# Antibody side chains against a DUF357 protein

The target was a DUF357 domain-containing protein from a Micrarchaeota archaeon.

Target sequence: MQKSRAEKSLKKLYSRIDDSKSLGHHSRYPDVFNLAMQYAGDAAYYFKKEDYFSSFGCSDYAYGLLDALLILEGKKGDFPE

Starting Fv, numbered sequentially along its heavy (H:) and light (L:) chains: VH: QVQLVQSGAEVKKPGASVKVSCKASGYTFTSQDIHWVRQAPGQGLEYMGWILLDNGITNYAQKFQGRVTMTRDTSISTVYMEVRRLRSDDTAVYYCATLGWNYSVWGQGTLVTVSS VL: DIVMTQSPSSLSASVGDRVTITCRASQNVYYLLHWYQHEPGKAPKLLIYAADKLQGGVTSRFSGSGSGTDFTLTISTLQPEDFATYYCLQDYKTPDTFGGGTKVDIK

All structures here were predicted, and all binding outcomes were computed from them rather than measured.

## The light-chain loops and CDR-H3

Round 1 paired L:K93L with L:T94D in CDR-L3, and predicted binding was stronger. L:Lys93 had made no steady contact, whereas leucine brushed target Lys48. L:Thr94 had only grazed that lysine, but aspartate formed a salt bridge with it. Trading a positive charge for a negative one near a lysine made chemical sense, though this round could not apportion the credit. The variant became the parent, the best design so far.

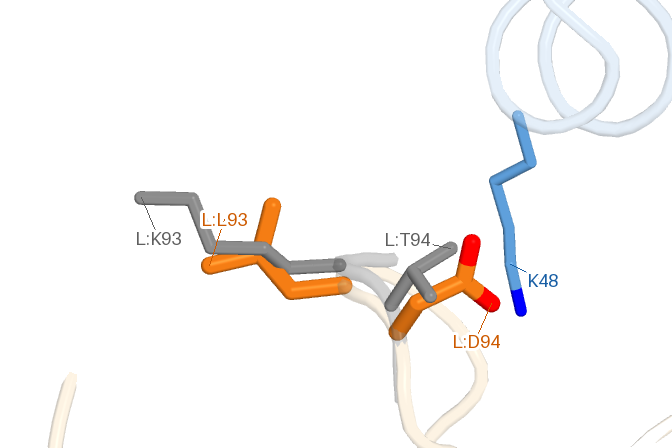
L:T94D and L:K93L beside target Lys48, with old side chains gray, new ones orange and target residues blue. Dashes in these pictures mark polar contacts in a single prediction; a bond that most other predictions lack is treated as absent in the text.

In round 2, L:Y31D in CDR-L1 made the design far less likely to bind, by the model. L:Tyr31 had rested against target Ile17, Asp18 and Lys21 and hydrogen-bonded to Asp18. The variant could not be placed reliably. Aspartate probably gave up the ring's packing while setting one negative charge against another. The parent stood.

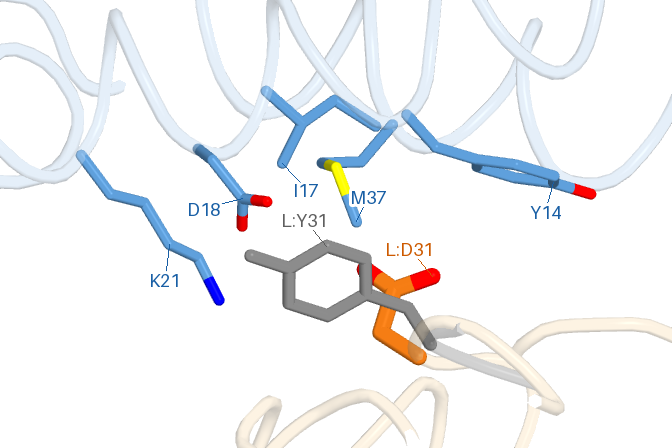
L:Y31D laid onto the parent's pose, with target Tyr14, Ile17, Asp18, Lys21 and Met37.

Round 3 combined H:F29L in CDR-H1 with H:G100Y in CDR-H3, a pair computed to be favorable. Neither residue at H:29 touched the target steadily, nor had H:Gly100. The new H:Tyr100 hydrogen-bonded to target Asp42 and lay against Tyr45. Its hydroxyl and ring were the likelier source of the gain, although neither swap was tested alone. Both were carried forward.

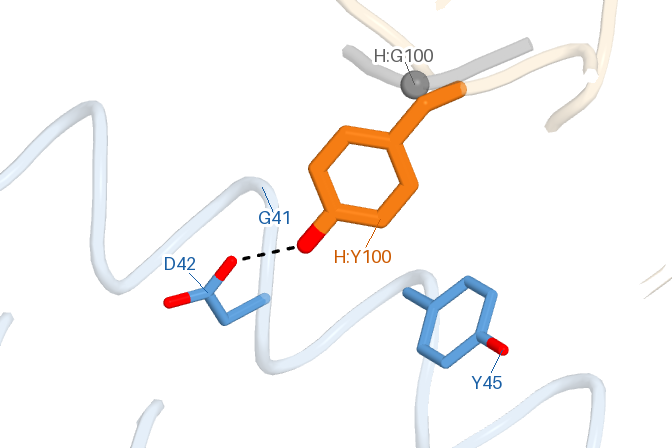
H:G100Y with target Gly41, Asp42 and Tyr45.

Predicted binding was much weaker after round 4's swap, L:Y30I in CDR-L1. L:Tyr30 had leaned on target Tyr14, and with isoleucine the model found no dependable arrangement. A shorter, branched side chain presumably could not replace a flat aromatic face, so tyrosine stayed.

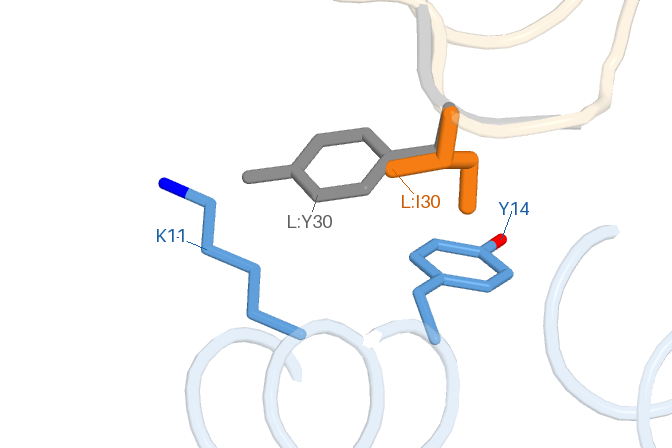
L:Y30I laid onto the parent's pose, with target Lys11 and Tyr14.

Round 5 tried L:Y92L in CDR-L3, which was computed to be unfavorable and was dropped. Tyrosine had only skimmed target Lys11 and Lys48, and leucine skimmed Tyr14 and Lys48. Such faint contacts did not explain the loss.

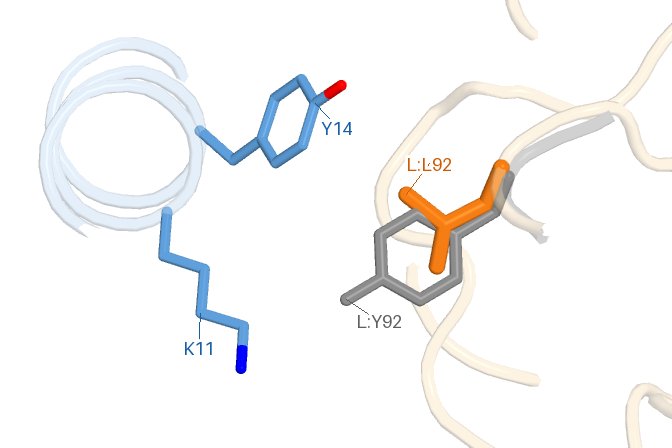
L:Y92L with target Lys11 and Tyr14.

## Around target Lys49, Lys21 and Asp18

With H:D33S in CDR-H1 and L:D52Y in CDR-L2, round 6 produced a design far less likely to bind, by the model. H:Asp33 had packed against target Lys49 and formed a salt bridge with it, while L:Asp52 had bridged to Lys21. The neutral replacements left the complex without a trustworthy pose. Losing two charge pairs was a plausible cause, though either swap might have dominated. Both aspartates were retained.

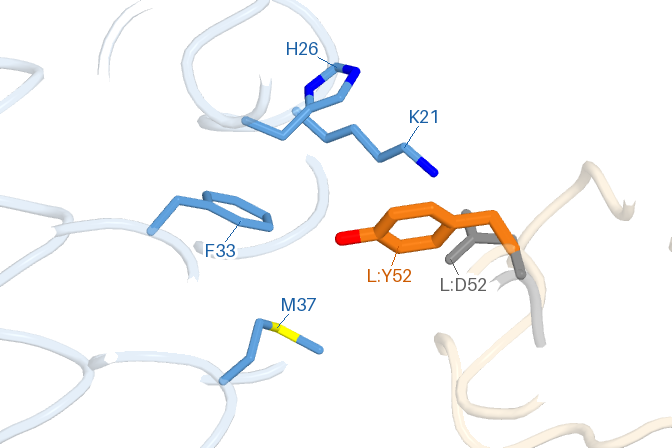
L:D52Y with target Lys21, His26, Phe33 and Met37.

Round 7 joined H:L52N in CDR-H2 to L:Y31R, and predicted binding weakened sharply. H:Leu52 had lain against target Lys49, whose long hydrocarbon stem suits nonpolar neighbors. Arginine at L:31 could in principle have paired with target Asp18, but no reliable pose emerged to show it. Lost packing at either site could have been responsible, and the parent was unchanged.

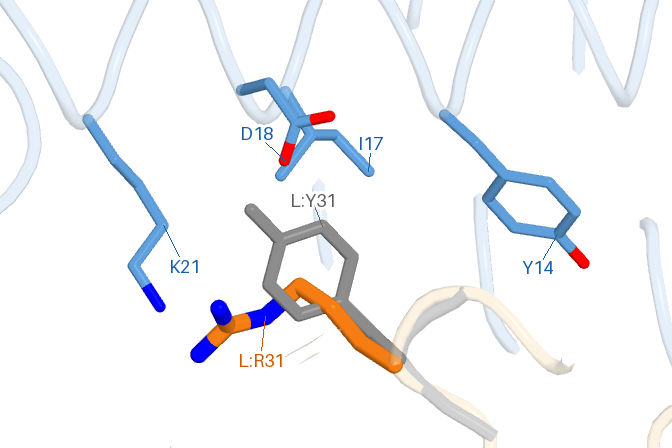
L:Y31R laid onto the parent's pose, with target Tyr14, Ile17, Asp18 and Lys21.

The round 8 swaps, L:Y31L and L:Y92D, were computed to be strongly unfavorable, and neither was kept. Again the binder's placement was uncertain. Leucine was hydrophobic but could not reproduce L:Tyr31's hydrogen bond to target Asp18. Aspartate replaced a ring that had made only glancing contacts, and its share of the loss remained unknown.

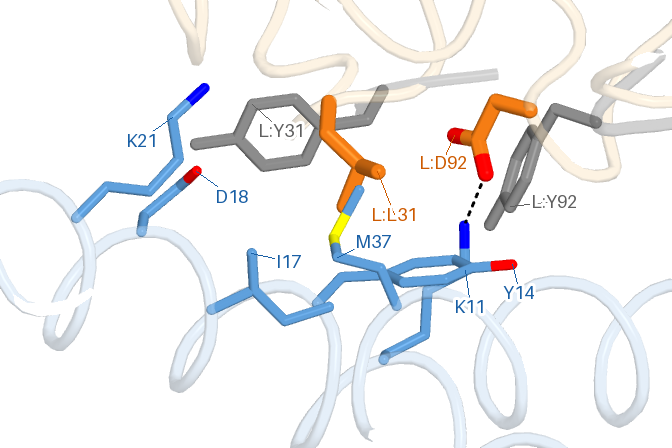
L:Y31L and L:Y92D with target Lys11, Tyr14, Ile17, Asp18, Lys21 and Met37.

## CDR-L3 and the heavy-chain loops

Round 9 restored the starting lysine with L:L93K, and predicted binding was weaker. Leucine's light touch on target Lys48 vanished, although L:Tyr31 gained packing against Tyr14 and Met37. This reversal isolated part of round 1: leucine mattered despite its scant contact, perhaps because it kept a positive charge away from Lys48. L:Leu93 stayed.

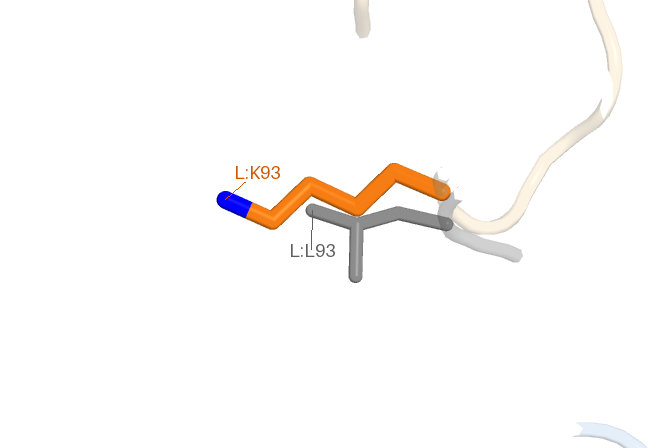
L:L93K, with no target residue close enough to be drawn.

Round 10 altered CDR-H3 with H:Y100M and H:W101Y, leaving the design much less likely to bind, by the model. H:Met100 still rested on target Tyr45 but lost the hydrogen bond to Asp42. H:Trp101 had covered target Met37, Gln38 and Gly41. Its smaller replacement kept Met37 and Gly41 and hydrogen-bonded to the Met37 backbone, but lost Gln38. The new bond apparently could not offset the lost bond, the reduced ring surface, or both. The pair was discarded.

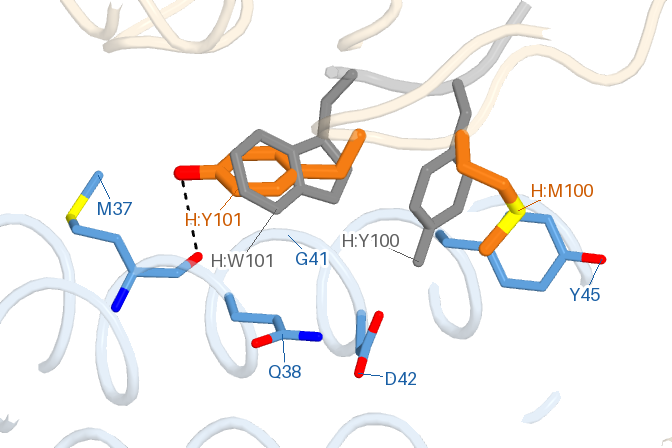
H:W101Y and H:Y100M with target Met37, Gln38, Gly41, Asp42 and Tyr45.

Predicted binding was essentially unchanged by H:S31N in round 11. At this CDR-H1 position, serine and asparagine each just reached target Tyr45, consistent with a peripheral site that tolerated either small polar residue. The parent kept serine.

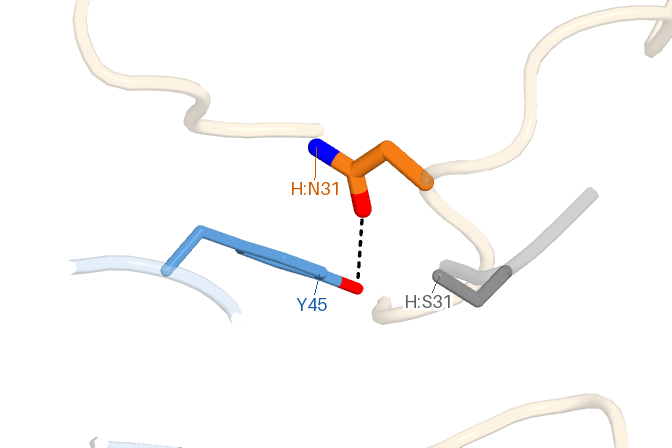
H:S31N with target Tyr45.

Round 12 lengthened a CDR-L3 side chain with L:D91E, which was computed to be unfavorable. The charge and the backbone hydrogen bond with target Lys48 both survived, so the contacts offered no explanation. The extra methylene may have fitted the loop less well, and aspartate remained.

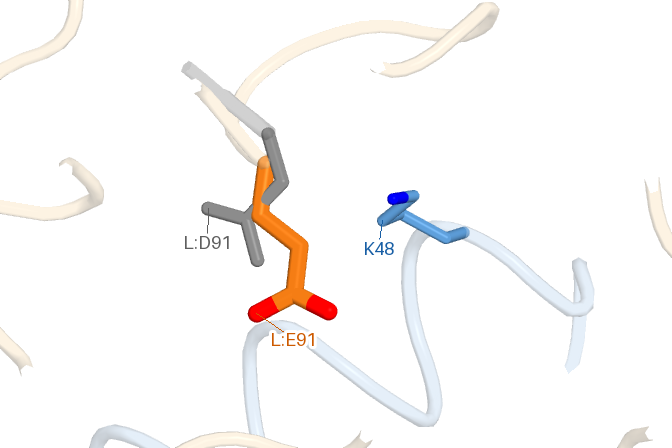
L:D91E with target Lys48.

## CDR-L2 and the surrounding loops

In round 13, L:K53M in CDR-L2 made the design more likely to bind, by the model. Lysine had packed against target Met37, whereas methionine reached both Met37 and Phe33. L:Tyr31 also gained contact with target Tyr14. A flexible, uncharged side chain probably suited this hydrophobic patch better than one ending in a charge. This variant became the parent.

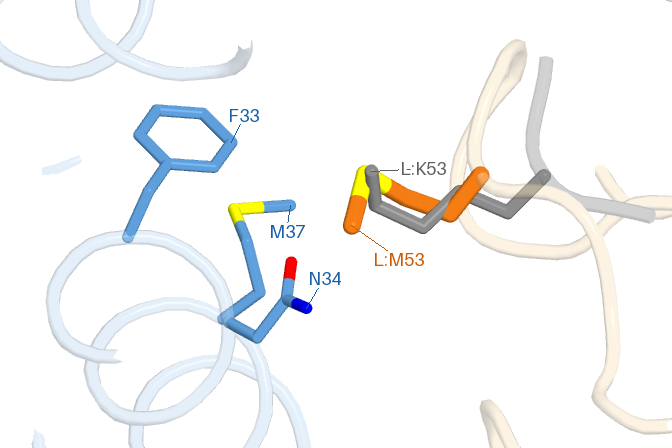
L:K53M with target Phe33, Asn34 and Met37.

Round 14 combined H:T30K in CDR-H1 with L:Y92L, and predicted binding stayed about level. H:Thr30 had had no steady partner, but lysine formed a salt bridge with target Asp42. L:Leu92 grazed only target Lys48, and L:Asp94 gained packing there. The bridge may have offset the leucine penalty seen in round 5, though the parent had changed since then. Neither swap was adopted.

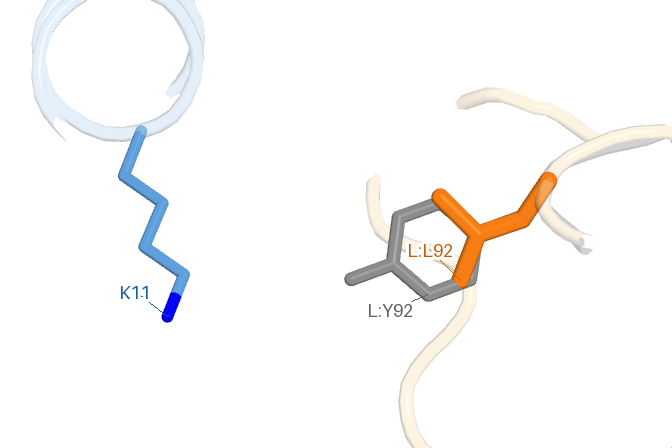
L:Y92L with target Lys11.

Round 15 tested L:Y31K with L:Y92L, and predicted binding was weaker. L:Lys31 formed a salt bridge with target Asp18 and kept contact with Tyr14, but lost tyrosine's packing on Ile17 and Asp18. L:Leu92 now rested on target Phe47, and L:Leu32 reached Ala44. L:Asp52 gained a backbone hydrogen bond with target Lys21 but sat near the like-charged Asp18. Meanwhile, H:Asp33 lost its packing on Lys49, and L:Asp91 its backbone bond with Lys48. These scattered changes suggested a shifted fit that could not be assigned to one swap. The parent stood.

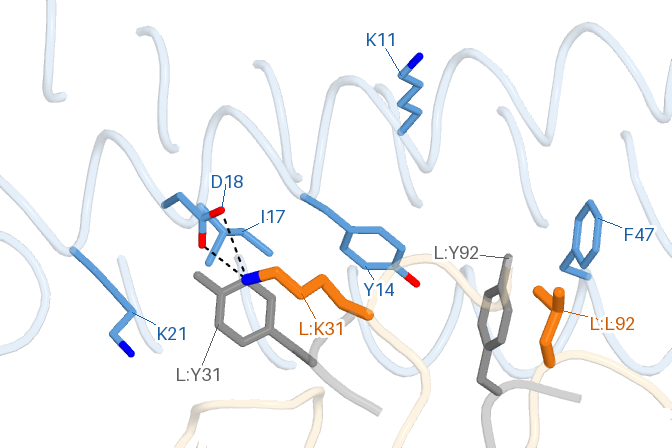
L:Y31K and L:Y92L with target Lys11, Tyr14, Ile17, Asp18, Lys21 and Phe47.

## The whole interface

The best design came from round 13 and carried H:F29L, H:G100Y, L:K53M, L:K93L and L:T94D. Its interface was modelled with confidence, and its predicted binding was far stronger than that of the starting Fv.

Final sequences: VH: QVQLVQSGAEVKKPGASVKVSCKASGYTLTSQDIHWVRQAPGQGLEYMGWILLDNGITNYAQKFQGRVTMTRDTSISTVYMEVRRLRSDDTAVYYCATLYWNYSVWGQGTLVTVSS VL: DIVMTQSPSSLSASVGDRVTITCRASQNVYYLLHWYQHEPGKAPKLLIYAADMLQGGVTSRFSGSGSGTDFTLTISTLQPEDFATYYCLQDYLDPDTFGGGTKVDIK

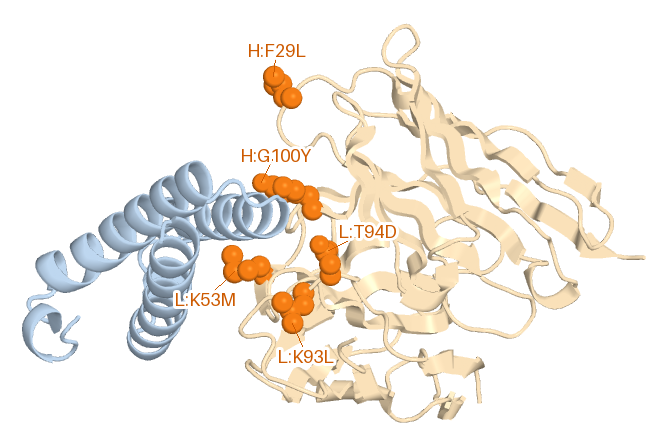
The final complex, with the target pale blue, the binder pale orange and side chains that differ from the start as orange spheres.

The predictions favored large aromatics against the target's helices: L:Tyr30 on Lys11 and Tyr14, L:Tyr31 on Tyr14, Ile17 and Asp18, H:Tyr100 on Asp42 and Tyr45, and H:Trp101 on Met37, Ala40 and Gly41. The tyrosines at L:31 and H:100 each supplied a hydrogen bond to a target aspartate as well as packing.

The favored designs also met target lysines with aspartates: H:Asp33 at Lys49, beside H:Trp50, L:Asp52 at Lys21, and L:Asp94 and L:Asp96 at Lys48. Several of these residues were never tested singly. Uncharged, hydrophobic side chains were preferred to lysine at L:53, facing target Phe33 and Met37, and at L:93.

The predictions argued against replacing the central aromatics, removing the H:33 and L:52 charges together, lengthening L:Asp91, or placing a negative charge at L:31, opposite target Asp18.